Scientist: The target is MoaD, an archaeal molybdopterin synthase subunit: MEVTVYGPLRAATGGKHVTVDPDDETVRSVLDALVAAFPRAASHLVDDAGDLRPSVRVTVDGERADPDAAVPADAVVAVFPAMRGG

The starting binder is an antibody Fv: VH: EVQLVESGGGLVKPGGSLRLSCAASGFTFSDYYLHWVRQTPEKRLEWVATISPGGGSTYFPDSVKGRFTISRDNAKNSLYLQMNSLRAEDTAVYYCARGSWLDSPYSGRNMFVWGQGTTVTVSS VL: DIVMTQTPLSLSVTPGQPASISCKSSQRLRLSNKANYLNWYLQKPGQSPQLLIYYASVRASGVPDRFSGSGSGTDFTLKISRVEAEDVGVYYCMQILQEPLTFGGGTKVEIK

Structure prediction before any mutation:
């Protein structure tokens, strides 16, 4: 699955476009696979309790998606980390 | 705020039983891996049990397997540890702990939130 | 079982000076090219453990940047660049790669 990352996430992944292999077809599983591959991404996605930061946004094929939203295997996912607010 | 509060500790004789509870608040309880970790009088930390978000999978080290049962009641936001056939070496402070929002077994083992602990003493 | 060995057992540190804690595992904690499955916890006097570092090098949110984790495979280090009074307590490493999950024996850090 291709994931496009923005902002400080690009430094964590070493590039804008990365490939991950999620265990399930959900936004949450895609984010987990991103962190498993690129551990430094975690601090941009989760807070001090390990919970998803409220300002993180994810799109699936260009549309905003909720954490439990389905992500087809051939979808293009974009991840926007917390911007200056978190 | 995310909180975990343990209760049910006490003094029990070897061979006895005790049930610990962990009351959770401030998060969607059913979404998380939950754990029990104990701290011995010598200050060593030992993992005791893990339960998956739905409760379908439970995990234990050999030292407690068959004697301890972990369960959760997602409607009551509560985690339990049933301890049977207690031994002196089970004497410890018992903590409940919660994993990450990320849902893999590995991310669930990152124990971000801990309770205050409840003391279990197993003595004749 | 994966055995986790911490050294030293205790440190006595002048405030403002650095501290370094070693944790060695009996098996590699990195799965292919994925994370190193090693955590660091601090237990301050009278408190429960708190997560400092996960995946060997990622600071938990809210943890001061004077804490850093490094290492790979079997050899891991926690460093405190300048020890402060609030850093007193017992530090534990933990492997999360495989069951049973196991902790190091702990390193007590004190201010002298």
């Amino acid at each position: 699955m291709e994931v496009t990352v923005y902002g400080p996430l690009r430094a964590a992944t070493g590039g804008k476009h990365v490939t991950v292999d999620p265990d399930d077809e959900t936004v949450r599983s895609v984010l987990d696979a991103l962190v498993a591959a690129f551990p430094r991404a975690a601090s941009h996605l989760v807070d001090d309790a390990g919970d998803l930061r409220p300002s993180v946004r994810v799109t699936v094929d260009g549309e905003r998606a909720d954490p439990d939203a389905a992500v087809p295997a051939d979808a293009v996912v974009a991840v926007f980390p917390a911007m200056r607010g978190g | 705020e995310v909180q975990l509060v343990e209760s049910g500790g006490g003094l029990v004789k070897p061979g006895g039983s005790l049930r610990l509870s962990c009351a959770a608040s401030g998060f969607t309880f059913s979404d998380y891996y939950l754990h029990w970790v104990r701290q011995t009088p010598e200050k060593r930390l030992e993992w005791v049990a893990t339960i998956s978000p739905g409760g379908g999978s439970t995990y234990f080290p050999d030292s407690v397997k068959g004697r301890f049962t972990i369960s959760r009641d997602n409607a009551k936001n509560s985690l339990y540890l049933q301890m049977n056939s207690l031994r002196a070496e089970d004497t410890a402070v018992y903590y409940c702990a919660r994993g990450s929002w990320l849902d893999s077994p590995y991310s669930g083992r990152n124990m971000f939130v801990w309770g205050q602990g409840t003391t279990v003493t197993v003595s004749s | 079982d994966i055995v986790m060995t911490q050294t030293p057992l205790s440190l006595s540190v002048t405030p403002g000076q650095p501290a370094s804690i070693s944790c060695k595992s009996s098996q590699r904690l990195r799965l292919s090219n994925k994370a190193n499955y090693l955590n660091w916890y601090l237990q301050k006097p009278g408190q429960s453990p708190q997560l400092l570092i996960y995946y060997a090098s990622v600071r938990a949110s809210g943890v001061p940047d004077r804490f850093s984790g490094s290492g790979s495979g079997t050899d891991f280090t926690l460093k405190i660049s300048r020890v402060e009074a609030e850093d007193v307590g017992v530090y534990y490493c933990m492997q999360i790669l495989q069951e049973p999950l196991t902790f190091g024996g702990g390193t007590k850090v004190e201010i002298k």

How does it sit on the target?

Colleague: I call its heavy and light chains HC and LC, each numbered sequentially. The third HC loop lies across target Arg28, Leu31 and Asp32 and reaches the target loop around Gly50. The LC meets the target near Pro39, Ala42 and Asp48. All structures and binding effects here are computed, with no experimental test.

Scientist: Evaluate the effect of HC aspartate 103 to histidine on affinity.

Colleague: Predicted affinity is about the same, so the starting design remains the parent, our best so far. Histidine still touches target Arg28. It removes a negative charge near target Asp32 but loses a hydrogen bond to target Ser29, and these effects may cancel.

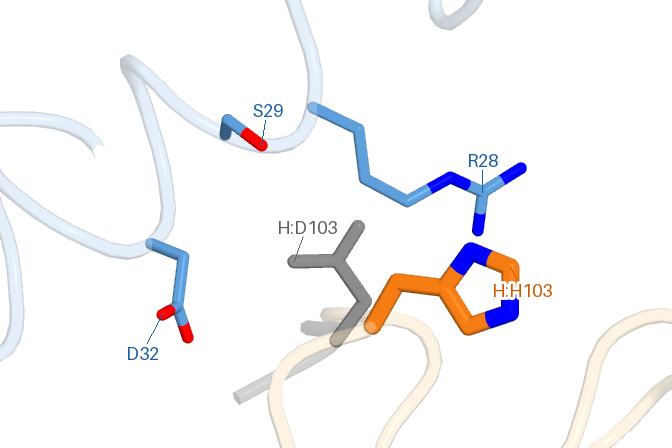
HC aspartate 103 to histidine, with the old side chain gray, the new one orange, and target Arg28, Ser29 and Asp32 blue. The close-ups each come from a single predicted structure, whose polar contacts are dashed; the text counts only contacts that most of the models share.

Scientist: LC tyrosine 54 to glycine: good idea or bad for binding?

Colleague: Bad idea; predicted binding drops. This framework tyrosine rests against target Ala42. Glycine has no side chain to reach it, probably leaving that nonpolar spot uncovered.

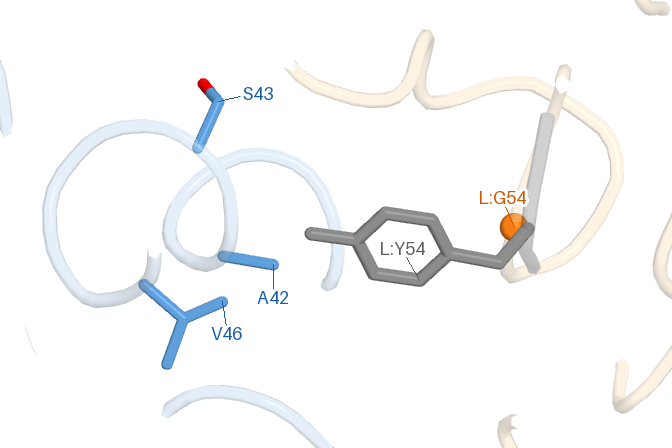
LC tyrosine 54 to glycine, with target Ala42, Ser43 and Val46.

Scientist: In the model, does LC serine 57 to glutamate tighten or loosen the complex?

Colleague: It tightens it, and this mutant becomes the parent. Serine, in the second LC loop, has no lasting target contact. The longer, negative glutamate reaches target Arg40 and forms a salt bridge, which likely explains the gain.

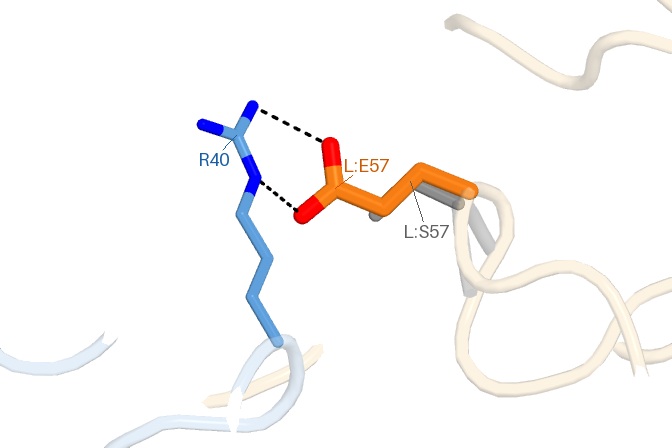
LC serine 57 to glutamate, with target Arg40.

Scientist: Where does HC tryptophan 101 to phenylalanine, with HC aspartate 103 to lysine, land relative to the parent?

Colleague: Below it, as predicted binding goes. Phenylalanine keeps the backbone hydrogen bonds to target Arg28 and Gly50, but its smaller ring misses target Leu31. Lysine puts a positive charge beside the positive Arg28. Either edit could be responsible.

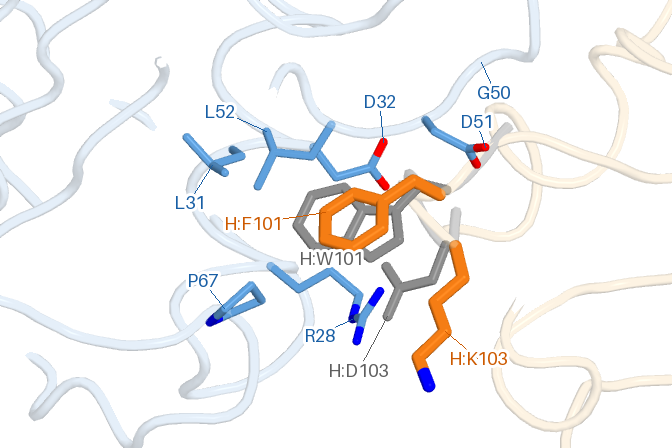
HC tryptophan 101 to phenylalanine and aspartate 103 to lysine, with target residues including Arg28, Leu31 and Gly50.

Scientist: What's LC serine 61 to lysine likely to do to binding?

Colleague: It's predicted to diminish it greatly. Both residues touch target Asp47 and Asp48, which might seem to suit lysine. But serine's hydrogen bond to target Arg53 gives way to neighbouring positive charges, which probably repel.

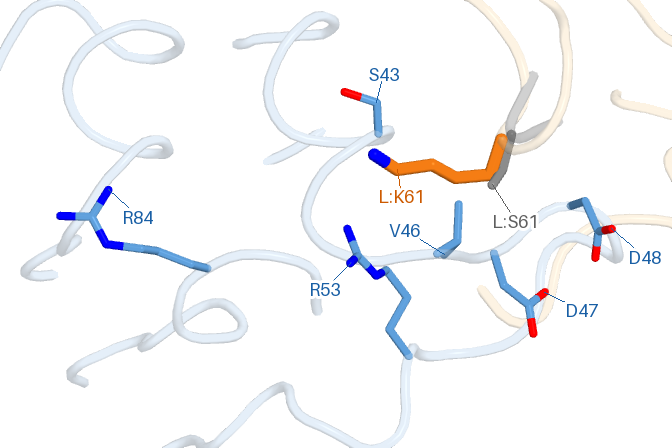
LC serine 61 to lysine, with target residues including Asp47, Asp48 and Arg53.

Scientist: Rank HC leucine 102 to glycine against the parent: which binds more strongly?

Colleague: The parent, in the model. Leucine nestles among target Leu31, Asp32, Val35 and Val46, whereas glycine only grazes target Arg28 and Asp32. HC Ser100 and Trp101 each lose a hydrogen bond too. Leucine seems both to fill a largely hydrophobic patch and to steady its loop.

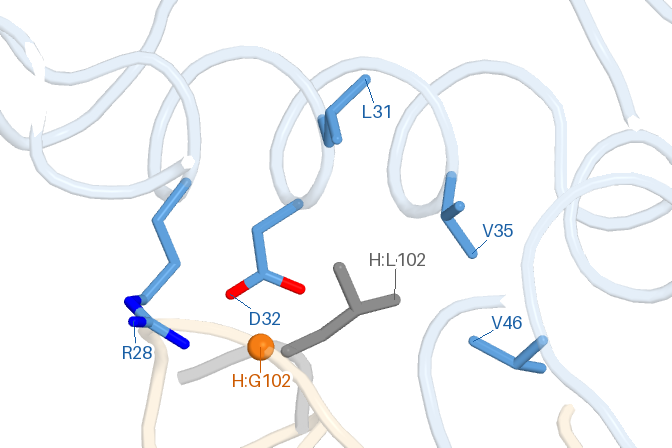
HC leucine 102 to glycine, with target Arg28, Leu31, Asp32, Val35 and Val46.

Scientist: Evaluate HC serine 100 to glutamine.

Colleague: Predicted affinity decreases sharply. Serine hydrogen-bonds to the backbone of target Gly50. Glutamine may be too large there, but the mutant cannot be placed reliably on the target, so that is a guess.

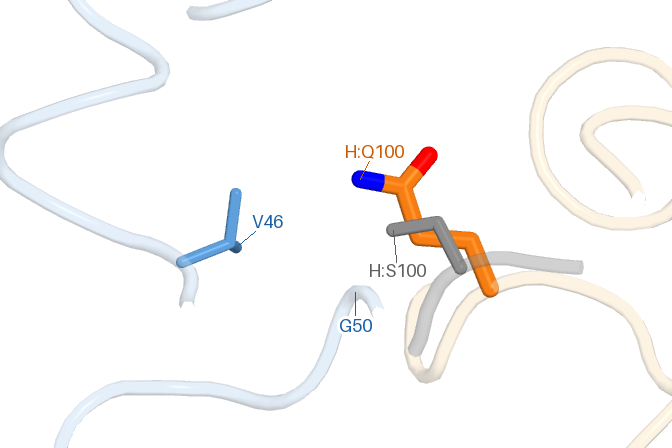
HC serine 100 to glutamine, with target Val46 and Gly50.

Scientist: LC arginine 30 to glutamine plus LC glutamate 57 to serine: good idea or bad?

Colleague: Bad; modelled binding drops. Neither residue at position 30, in the first LC loop, holds a target contact. Restoring serine removes the salt bridge to target Arg40, undoing the earlier gain and probably explaining the loss.

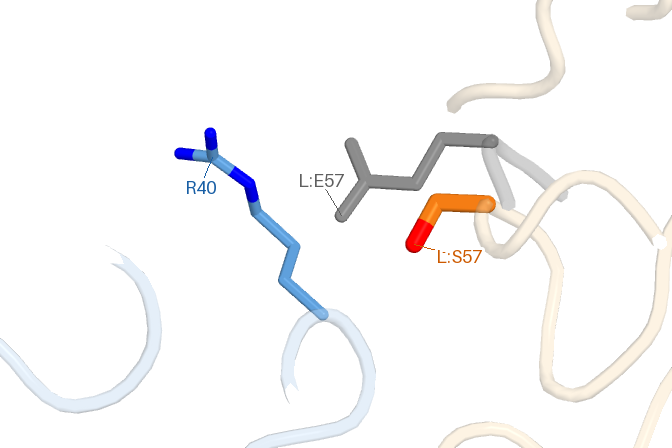
LC glutamate 57 to serine, with target Arg40.

Scientist: Does HC leucine 102 to glycine, with HC aspartate 103 to lysine, tighten or loosen the complex?

Colleague: It loosens the modelled complex. Glycine again gives up target Leu31, Val35 and Val46, while lysine brings like charge near target Arg28. The glycine edit is unfavorable alone, so lysine's share is unclear.

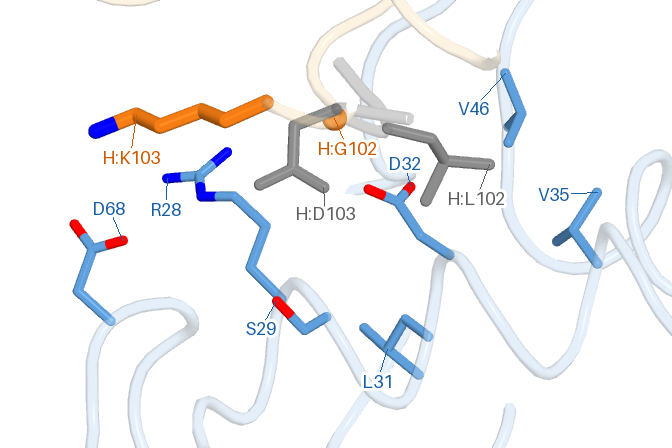
HC leucine 102 to glycine and aspartate 103 to lysine, with target residues including Arg28, Leu31 and Val35.

Scientist: Where does HC aspartate 103 to glutamine, with LC leucine 97 to phenylalanine, land?

Colleague: Above the parent in predicted binding, so both edits carry forward. Glutamine stays against target Arg28 and removes a negative charge near target Asp24 and Asp32. Position 97, in the third LC loop, has no persistent target contact before or after. Less repulsion is plausible, but histidine also removes that charge without a gain, so neither edit gets sole credit.

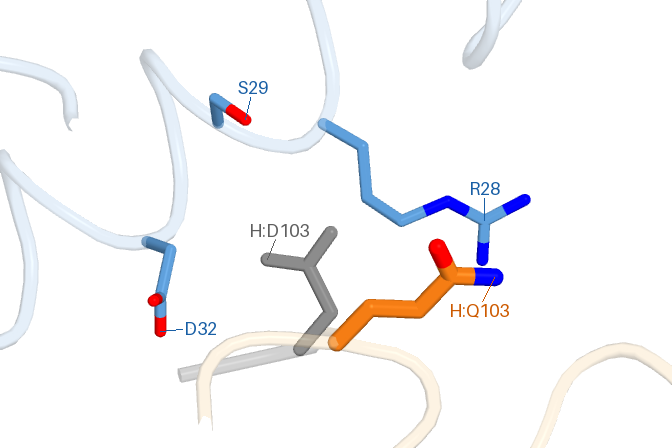
HC aspartate 103 to glutamine, with target Arg28, Ser29 and Asp32.

Scientist: What are HC leucine 102 to histidine and LC serine 61 to tyrosine likely to do together?

Colleague: They're expected to weaken binding greatly. Polar histidine leaves target Leu31 and Val35 and hydrogen-bonds to the backbone of target Arg28 and Ser29. Tyrosine adds contact with target Ser43 but loses the bond to target Arg53. The salt bridge from HC Asp31 to target Arg28 also goes. The new contacts apparently cannot repay these losses.

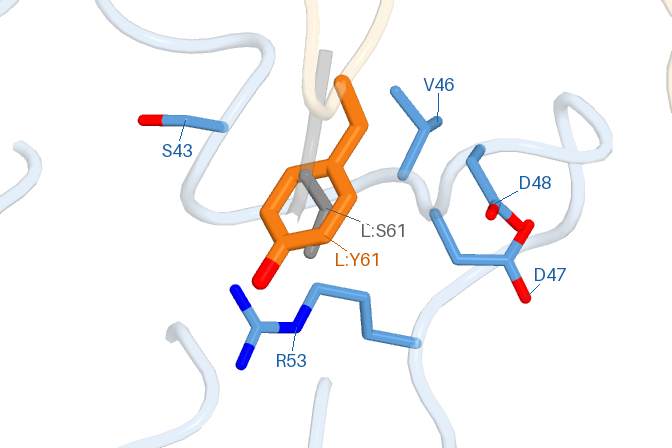
LC serine 61 to tyrosine, with target residues including Ser43, Asp48 and Arg53.

Scientist: Rank HC tyrosine 32 to alanine, with LC serine 61 to asparagine, against the parent.

Colleague: The parent is predicted to bind more strongly. Alanine, in the first HC loop, loses tyrosine's hydrogen bond to target Asp51. Asparagine keeps the bond to target Arg53 and adds others to the backbone of target Ser43 and Val46, though it leaves target Asp47. That casts suspicion on alanine, but neither edit appears alone.

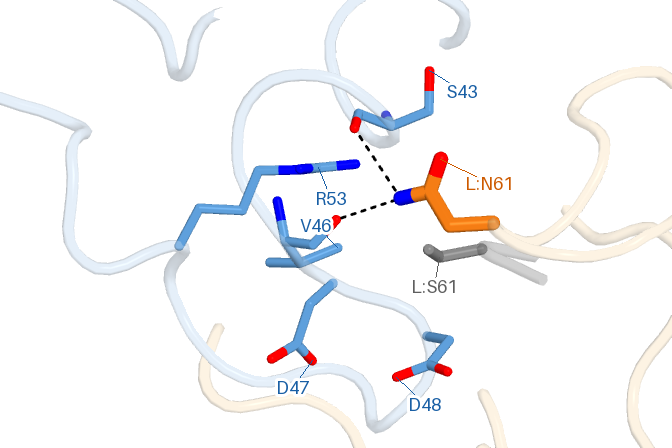
LC serine 61 to asparagine, with target residues including Ser43, Val46 and Arg53.

Scientist: Evaluate HC proline 53 to glycine together with HC glutamine 103 to tryptophan.

Colleague: Computed affinity falls steeply. Position 53, in the second HC loop, makes no regular target contact either way, and tryptophan touches target Arg28 as glutamine does. The contacts don't explain this result.

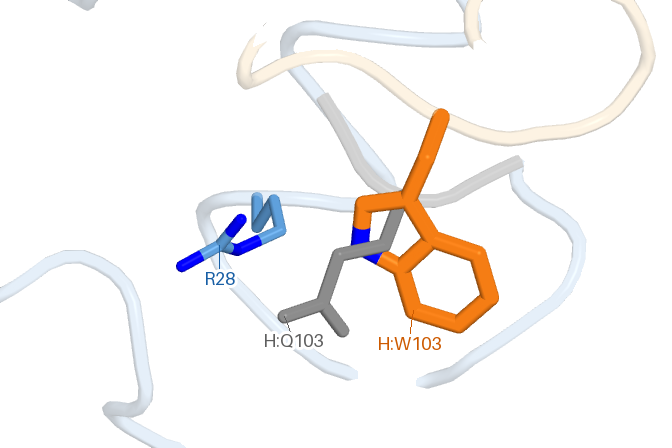
HC glutamine 103 to tryptophan, with target Arg28.

Scientist: HC leucine 102 to glycine with LC glutamate 57 to aspartate: good idea or bad?

Colleague: Bad; predicted binding drops a long way. Glycine loses leucine's contacts, and neighbouring HC Trp101 loses target Pro67 and its hydrogen bond to target Arg28. Aspartate keeps the negative charge but seems too short to bridge to target Arg40, merely brushing target Pro39. Both edits may contribute.

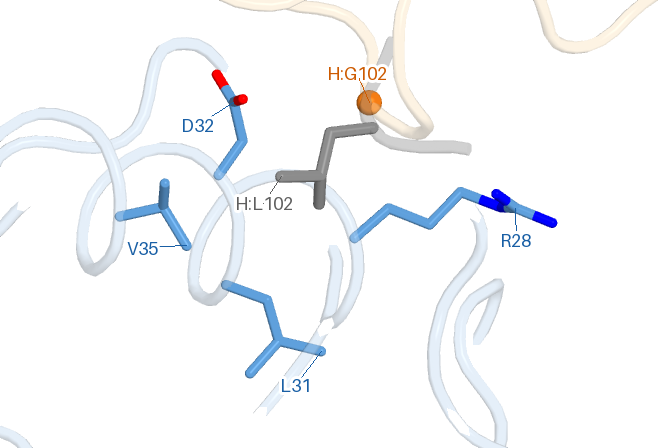
HC leucine 102 to glycine, with target Arg28, Leu31, Asp32 and Val35.

Scientist: Does HC serine 104 to tyrosine, with LC alanine 60 to valine, tighten or loosen the complex?

Colleague: It tightens the modelled complex, and this mutant becomes the parent. Serine hydrogen-bonds to target Asp32; tyrosine bonds to it through the backbone and lies against both it and target Asp23. Valine, in the second LC loop, reaches target Asp48, which alanine does not. The added surface contact may outweigh hydrogen bonds lost elsewhere, including those from HC Ser100 and Ser107, but the edits' shares cannot be separated.

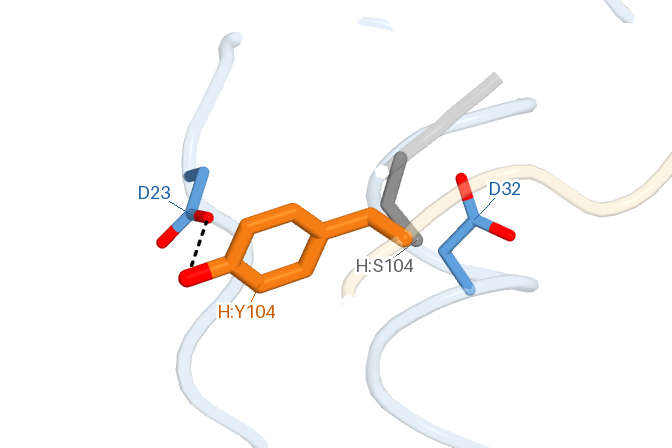
HC serine 104 to tyrosine, with target Asp23 and Asp32.

Scientist: Where does HC leucine 102 to valine land relative to the parent?

Colleague: Far below it in predicted binding. Valine touches target Asp32 but loses target Leu31, Val35 and Val46, and HC Gln103 and Tyr104 lose their backbone hydrogen bonds to that aspartate. Being hydrophobic is apparently not enough: valine is shorter and branches nearer the backbone.

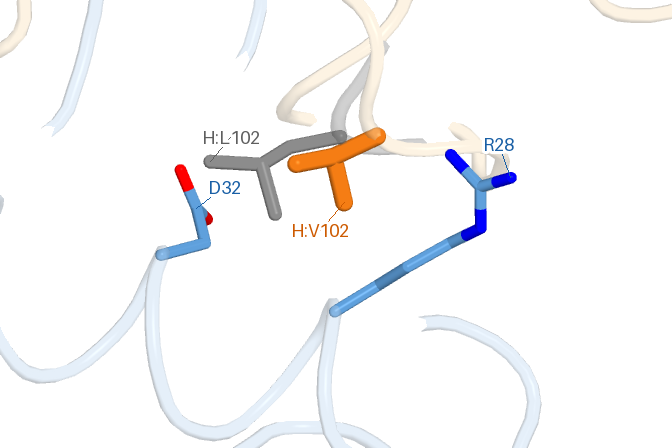
HC leucine 102 to valine, with the old binder laid onto the new pose beside target Arg28 and Asp32.

Scientist: Which design comes out best overall?

Colleague: The one carrying HC aspartate 103 to glutamine and serine 104 to tyrosine, plus LC serine 57 to glutamate, alanine 60 to valine and leucine 97 to phenylalanine. It is predicted to bind far better than the start, with a confidently modelled interface: VH: EVQLVESGGGLVKPGGSLRLSCAASGFTFSDYYLHWVRQTPEKRLEWVATISPGGGSTYFPDSVKGRFTISRDNAKNSLYLQMNSLRAEDTAVYYCARGSWLQYPYSGRNMFVWGQGTTVTVSS VL: DIVMTQTPLSLSVTPGQPASISCKSSQRLRLSNKANYLNWYLQKPGQSPQLLIYYAEVRVSGVPDRFSGSGSGTDFTLKISRVEAEDVGVYYCMQIFQEPLTFGGGTKVEIK

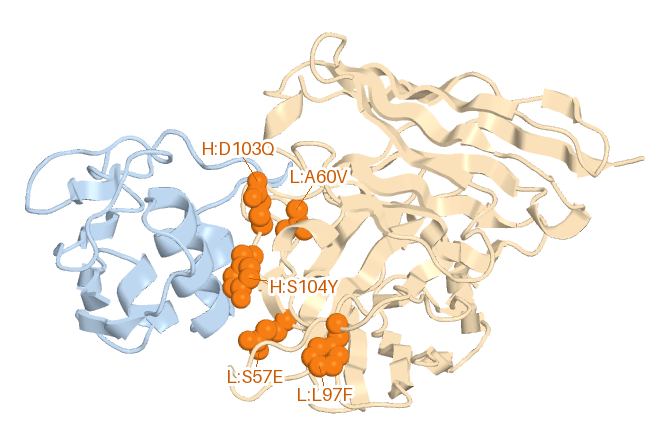
The whole final complex, with the target pale blue, the binder pale orange and side chains that differ from the start as orange spheres.

Scientist: So what does this target want from a binder?

Colleague: The predictions favor a hydrophobic centre, with HC Leu102 reaching target Leu31, Val35 and Val46, the large ring of HC Trp101 beside it, and a small residue at HC 100. Around that, they favor LC Tyr54 against target Ala42, a long acidic side chain at LC 57 for target Arg40, and a small, neutral hydrogen-bonding residue at LC 61 for target Arg53.

HC Gln103 with LC Phe97, and HC Tyr104 with LC Val60, are favored as pairs. The case for keeping HC Trp101 and Tyr32 also rests on paired edits.

The predictions argue against shortening HC 102, putting glutamine at HC 100, stripping the ring from LC 54 or placing positive charge near target Arg53. Less certainly, they disfavor histidine at HC 102 and lysine or tryptophan at HC 103.